The surface this binder covered was a mostly helical face of a bacterial HPt domain-containing protein. Leucine, valine and alanine side chains formed a nonpolar strip along it, bordered by serines, a glutamine and several positive charges, with a proline-containing loop at one end. A 68-residue minibinder lay against this face using its third and fourth helices. All structures and binding effects described here were computed, and none has been checked by experiment.

Target sequence: MIMPGLDSVPAECRGVDFDKAALRLPAKVGALFLAAGEQRLRELDQAMAAGNAAAVMDAAHSLASLTGLLPVQALASYAREIYAAGEQGDLPSGGHAHERLSLVLGWIFEKLRSMGYEANAQ

Starting binder sequence: MKLIDVIREYIRTGDREKLEEDLKGFPGFVRELTDQFLNEAKKKGYSPKELIKIFEVVEEALLILARR

Predicted complex (target, then binder):
């Protein structure tokens, strides 16, 4: 019997063992990732909506770096696509990558919280 | 001087005294956090590549949060 939650899992995360990955992630690193990652995603969303290419590039660069901790290869690729869209002055060309990045990261943030990680701003 | 550069040097050389000296150029909470992560890495058997990824993220996260 296939587990009920598999279909709600983003395609980019299928087959990823987040419980194992979380056990290797120090608690303070997970907290820093949540706090910084959520802040930069909000900033990316705002920059995309405002058409601010420089801000898009800055946020996307940070998200490419932050997602290096995660065993989800597509995230860094999406962030680089968004960065390239900002670099080219053609933000719509990064719209799909932005939509996927936001959806997948949002799911991951909630997954990590469900596993006990807290966004600790200290 | 960037924290990741200090960590890369330490990974390359194993020189704990150089690490301690270099960390004096950082705020106390950065030094404490670095010590905690290095101790955890030893306990969990992190590879050099895993340590580099962790410290790249730690440095980026600290920069982001300091702007709040």
């Amino acid at each position: 019997m296939i587990m009920p939650g598999l279909d709600s899992v983003p395609a980019e995360c299928r087959g990823v063992d987040f419980d194992k990955a979380a056990l290797r992630l120090p608690a303070k690193v997970g907290a820093l990732f949540l706090a910084a990652g959520e802040q930069r995603l909000r900033e990316l969303d705002q920059a995309m909506a405002a058409g601010n290419a420089a801000a898009v590039m800055d946020a996307a660069h940070s998200l490419a770096s932050l997602t290096g901790l995660l065993p989800v290869q597509a995230l860094a690729s999406y962030a680089r696509e968004i960065y390239a869209a900002g670099e080219q002055g053609d933000l719509p060309s990064g719209g799909h990558a932005h939509e996927r990045l936001s959806l997948v990261l949002g799911w991951i943030f909630e997954k990590l919280r469900s596993m006990g990680y807290e966004a600790n701003a200290q | 001087m960037k924290l990741i550069d200090v960590i890369r040097e330490y990974i390359r050389t194993g020189d704990r005294e150089k690490l301690e000296e270099d960390l004096k150029g950082f705020p106390g909470f950065v030094r404490e956090l670095t010590d905690q992560f290095l101790n955890e890495a030893k306990k969990k058997g992190y590879s050099p590549k895993e340590l580099i990824k962790i410290f790249e993220v730690v440095e980026e996260a600290l920069l982001i949060l300091a702007r709040r």

Each candidate carried one or more substitutions in the binder and was compared with the baseline, meaning the best design up to that point.

The first candidate, K53R, exchanged one positive side chain for another in the fourth helix, where Lys53 rested against the target's Gly68. It ranked about level with the baseline. Arginine made the same contact and apparently had little more to offer.

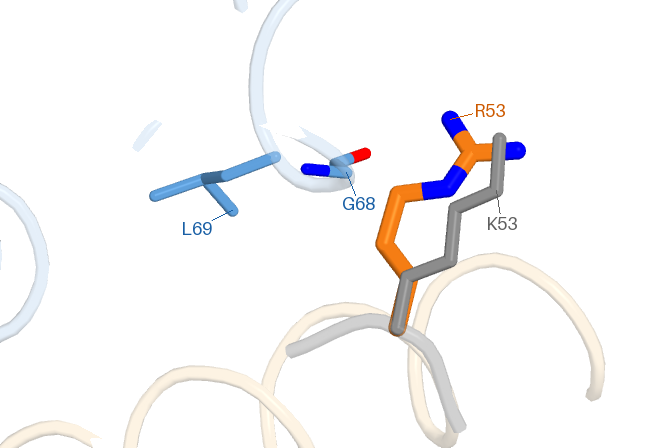
K53R near the target's Gly68 and Leu69, with the old side chain gray, the new one orange and target residues blue. Each close-up shows one of several predicted models, with close polar atoms joined by dashes; the text follows the consensus of the predictions, so the two can differ.

V57R, a turn along that helix, replaced a valine nestled against the target's Leu66 and Leu69. It ranked far lower, and the model could no longer place the binder with confidence. A long, charged side chain was probably hard to accommodate against those leucines, away from water.

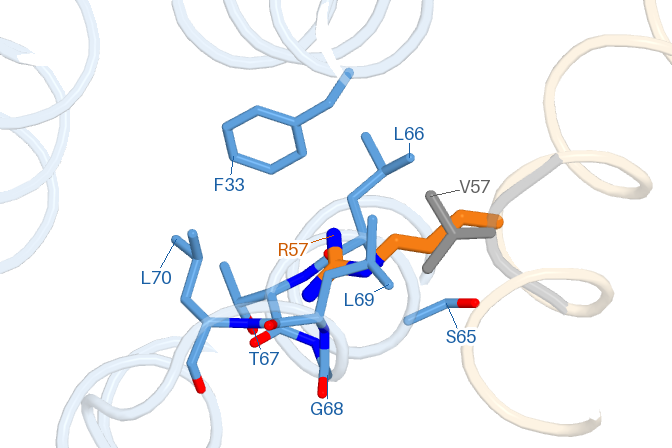
V57R, laid onto the earlier design's pose, among target residues including Leu66 and Leu69.

L65Y put an aromatic ring where the binder's leucine lay on the target's Ala35 and Ala36. This candidate was inferior by the score, and its binding geometry was uncertain. Alanines make a shallow, nonpolar surface, which may have been a poor seat for a bulky ring with a polar tip.

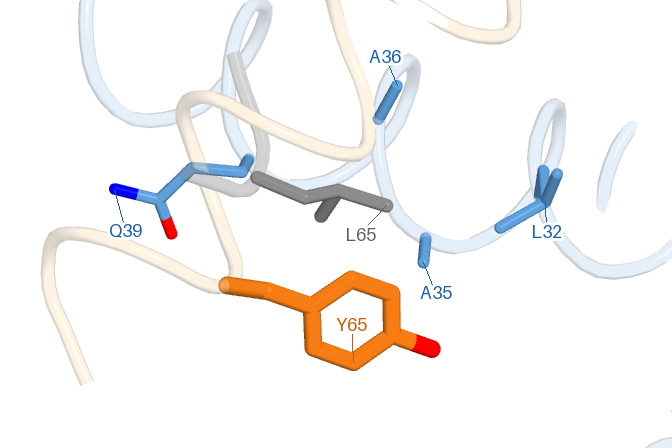
L65Y beside the target's Leu32, Ala35, Ala36 and Gln39.

E60L removed a glutamate that hydrogen-bonded to the target's Ser62 and leaned on both that residue and Leu66. The ranking was essentially unchanged. Leucine kept the packing without the hydrogen bond, so its greasier surface may have offset the loss.

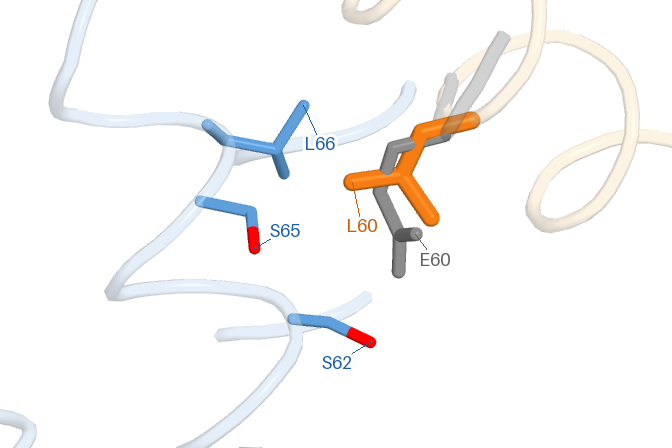
E60L with the target's Ser62, Ser65 and Leu66.

Next, E56K, A61L and I64P went into the fourth helix together. Glu56 had no consistent contact, Ala61 touched the target's Leu32, and Ile64 lay among its Ala36, Gln39, Arg40 and Leu66. The combination ranked far lower and gave no reliable pose. Proline disrupts a helix's backbone hydrogen bonding, and leucine could have crowded the alanine's place, but neither can be blamed individually.

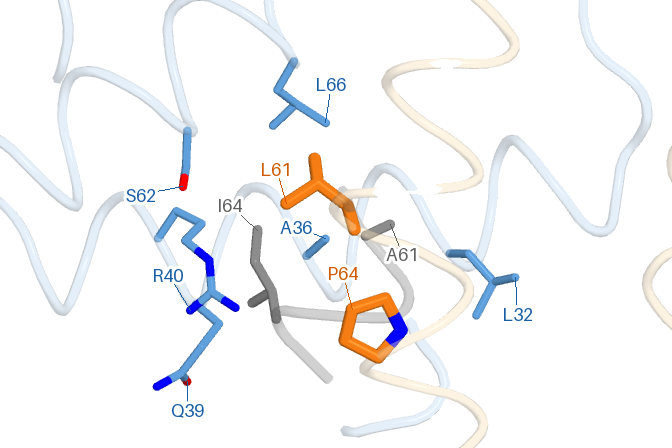
A61L and I64P near the target's Leu32, Ala36, Gln39, Arg40 and Leu66.

Another candidate combined E40F, L65I and R67N. The binder's Glu40 touched the target's Pro26, Leu65 covered Ala35 and Ala36, and Arg67 formed a salt bridge with the target's Asp58 while sitting near its like-charged Arg40. This one ranked lower. With no trustworthy placement of the binder, the cost could not be traced to any one substitution.

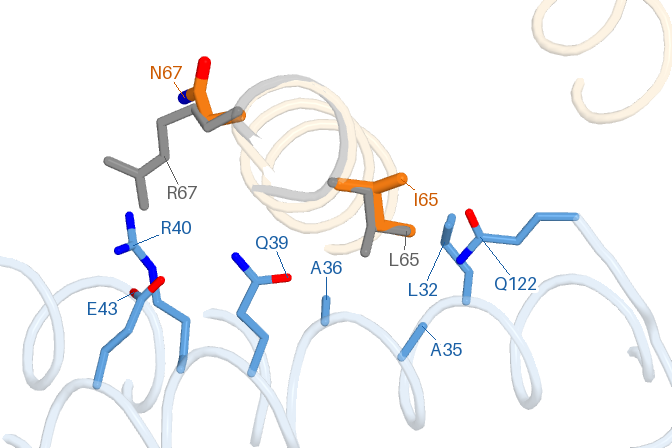
L65I and R67N with the target's Ala35, Ala36, Gln39, Arg40 and Glu43.

I64L changed only the branching of the side chain that met the target's Ala36, Gln39, Arg40 and Leu66. By the score it was inferior, and the modelled complex became uncertain. Isoleucine branches right beside the backbone and leucine one carbon farther out, so this pocket may have been sensitive to shape.

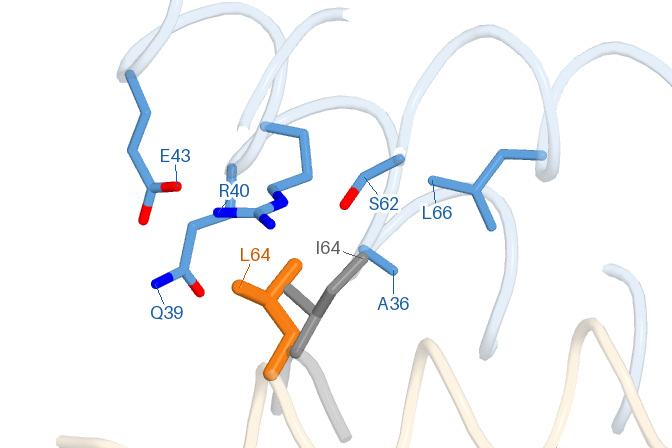
I64L among the target's Ala36, Gln39, Arg40, Ser62 and Leu66.

I64T replaced the same isoleucine, in the same pocket, with a smaller, polar residue. It ranked higher and became the baseline. Thr64 gave up the target's Leu66 but still touched Ala36, Gln39 and Arg40. It hydrogen-bonded to Arg40 and Ser62, and through a backbone bond to Gln39, while the binder's Glu60 gained a salt bridge to Arg40. Threonine likely suited the pocket by keeping isoleucine's early branch and offering a hydroxyl to the polar rim.

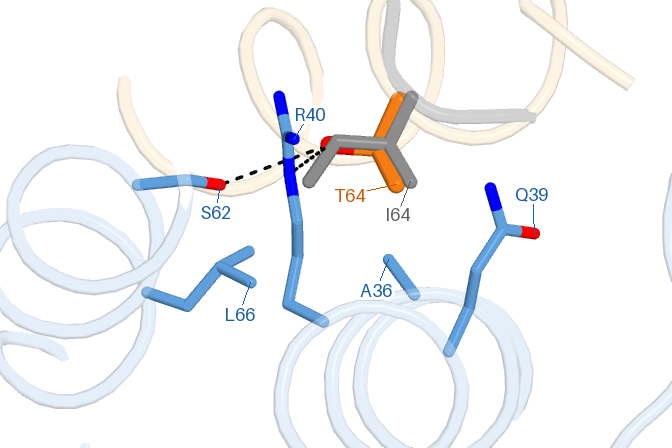
I64T with the target's Ala36, Gln39, Arg40, Ser62 and Leu66.

In the binder's third helix, Q36E altered a glutamine that lay against the target's Lys28. The candidate was superior by the score, and the substitution was carried forward. Glutamate preserved the packing and added a salt bridge to the lysine, probably gaining from opposite charge with almost no change in shape.

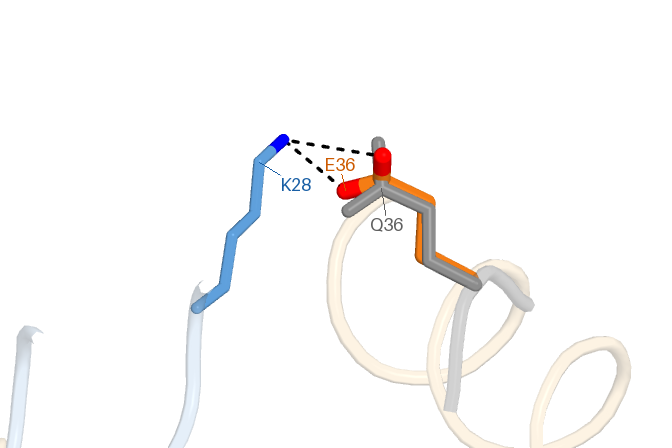
Q36E next to the target's Lys28.

L65V shortened the binder side chain covering the target's Ala35 and Ala36. It ranked below the baseline. Valine still touched both alanines, so the contacts alone did not explain the drop. Given the tyrosine result, leucine may have been a good intermediate size, and it also favors a helix more than valine does.

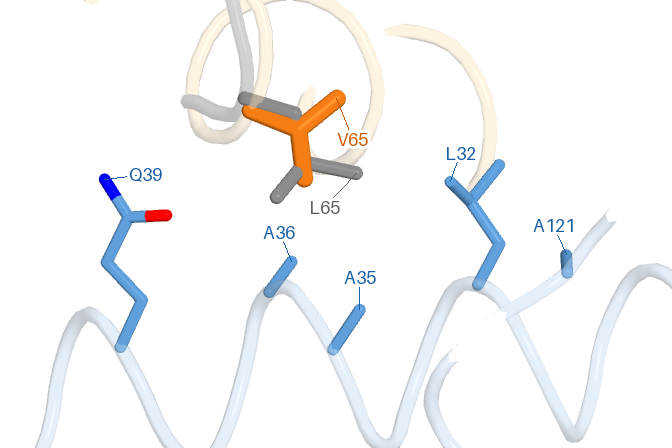
L65V facing the target's Leu32, Ala35, Ala36 and Gln39.

E56I swapped in a hydrophobic residue for a glutamate that only grazed the target's Ser65. The score hardly distinguished it from the baseline. Isoleucine made just as little contact, suggesting a position too peripheral to matter much.

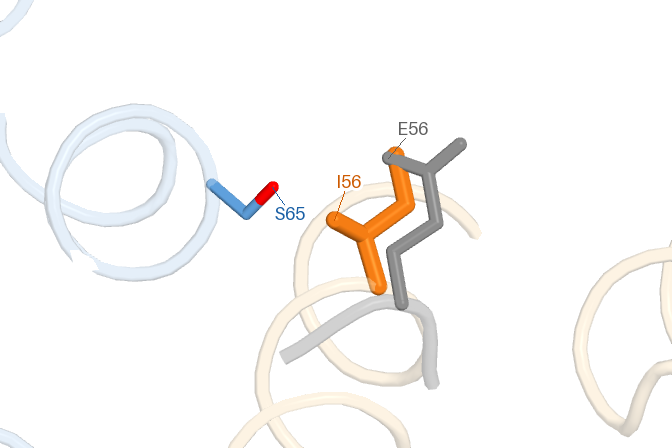
E56I near the target's Ser65.

I54H introduced a polar ring where the binder's isoleucine met the target's Pro26 and Val29. The two designs ranked about equally. Histidine touched the target's Leu69 instead, and the binder's Lys44 picked up packing against Arg24, so gains and losses may have cancelled. Isoleucine stayed.

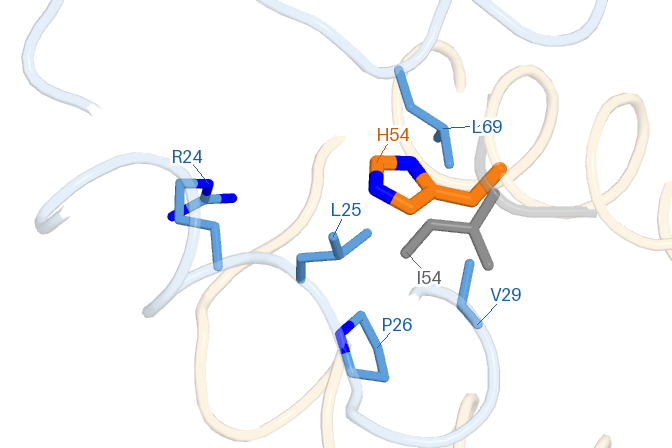
I54H among the target's Arg24, Pro26, Val29 and Leu69.

F37V took away a third-helix aromatic ring that pressed on the target's Lys28 and Val29. This candidate ranked higher and took over as the baseline. Valine merely brushed the target's Pro26 and Val29, so no new contact accounted for the gain. Perhaps losing the ring let the neighboring side chains settle more comfortably.

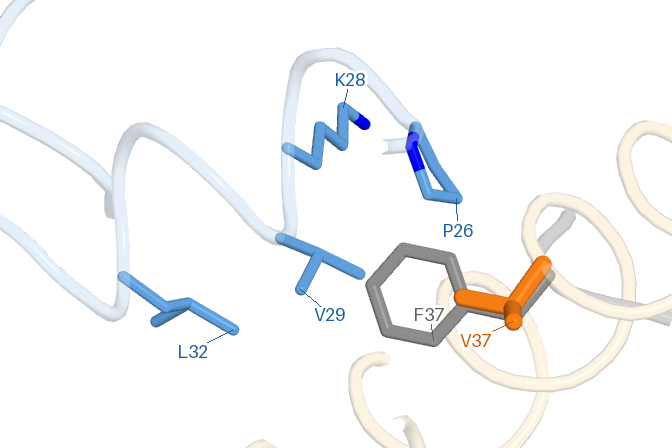
F37V with the target's Pro26, Lys28, Val29 and Leu32.

K53R was then tried on this baseline, whose lysine still touched the target's Gly68. Once more the ranking barely moved. Arginine reached the target's Leu69 as well, without evident benefit, and lysine was retained.

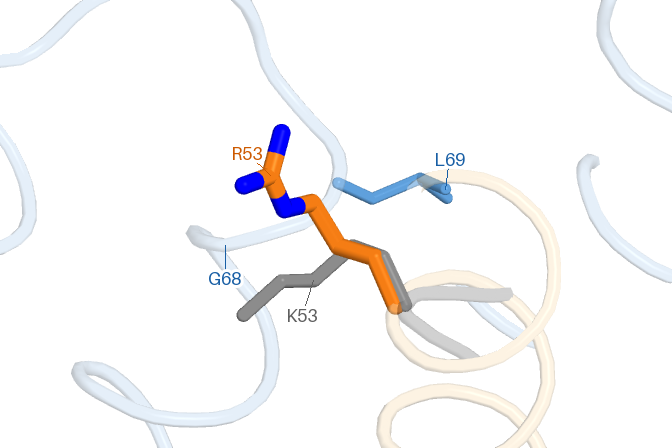
K53R beside the target's Gly68 and Leu69.

E60L also returned. By now the binder's Glu60 had a salt bridge to the target's Arg40, alongside its hydrogen bond to Ser62 and packing on Ser62, Ser65 and Leu66. This time the substitution was inferior by the score. Leucine kept the packing but lost both polar interactions, and the binder's Thr64 lost its hydrogen bond to Arg40 too. The glutamate had seemingly become part of a network, which would explain why a once harmless swap now had a cost.

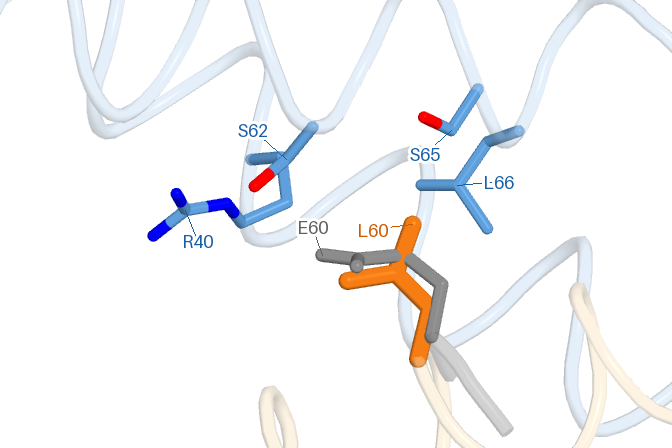
E60L with the target's Arg40, Ser62, Ser65 and Leu66.

K44L, Y46V and A66S were made together. Lys44, at the end of the third helix, hydrogen-bonded to the backbone of the target's Leu23 and both packed against Arg24 and shared a backbone hydrogen bond with it. Tyr46, in the following loop, bonded to the backbone of Arg24 and touched that residue and Pro26. Ala66 had no lasting contact. The candidate ranked higher, and all three substitutions were kept.

Those hydrogen bonds disappeared, leaving Leu44 against the target's Arg24 and Pro26, Val46 against Arg24, and Ser66 still out of contact. The binder's Glu40 gained a hydrogen bond to the backbone of the target's Ala27, while its Lys53 and Leu62 lost touch with the target's Gly68 and Leu32, respectively. Compact nonpolar side chains may have fitted the target's loop better, though no substitution was tested alone.

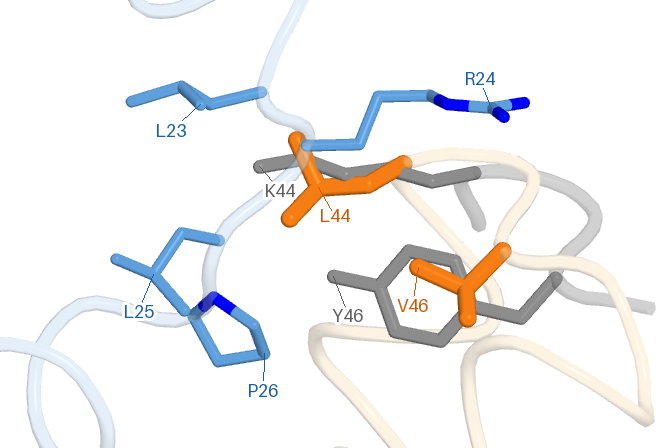
K44L and Y46V along the target's Leu23, Arg24, Leu25 and Pro26.

That candidate was the best overall, carrying Q36E, F37V, K44L, Y46V, I64T and A66S. It ranked far higher than the starting design, and its interface was predicted with confidence.

Final binder sequence: MKLIDVIREYIRTGDREKLEEDLKGFPGFVRELTDEVLNEAKKLGVSPKELIKIFEVVEEALLTLSRR

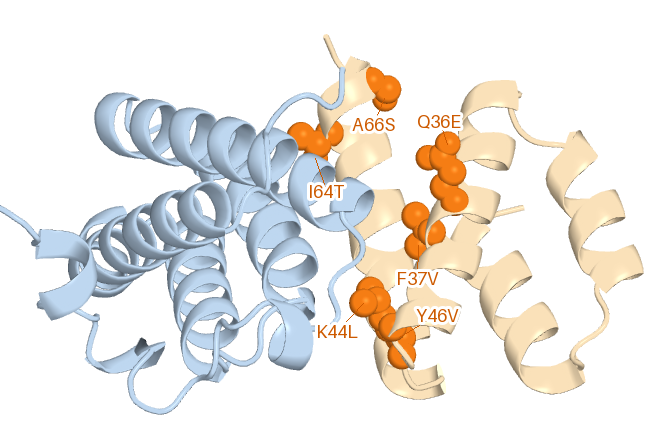
The whole final complex, with the target pale blue, the binder pale orange and side chains that differ from the start as orange spheres.

For this target, the predictions favored a nonpolar core of modest side chains. The binder's Val57 sat on the target's Leu66 and Leu69, and its Leu65 on Ala35 and Ala36. Binder residues Leu33, Val58 and Ala61 covered the target's Leu32, although none was varied alone. Near the target's Val29, valine at binder position 37 was preferred to phenylalanine, and at the loop, Leu44 and Val46 were favored as part of a group.

Around that core, the predictions favored polar partners for the target's positive charges: Glu36 for Lys28, and Thr64 together with Glu60 for Arg40 and nearby Ser62. The binder's Glu50 also paired with the target's Arg24, though its contribution was not tested. Binder positions 53, 54 and 56 tolerated the alternatives tried. The choices to avoid, by these predictions, were arginine at 57, tyrosine or valine at 65, leucine at 64, and loss of Glu60 once Thr64 was in place. Proline within the fourth helix was also suspect, though it was only seen alongside other substitutions.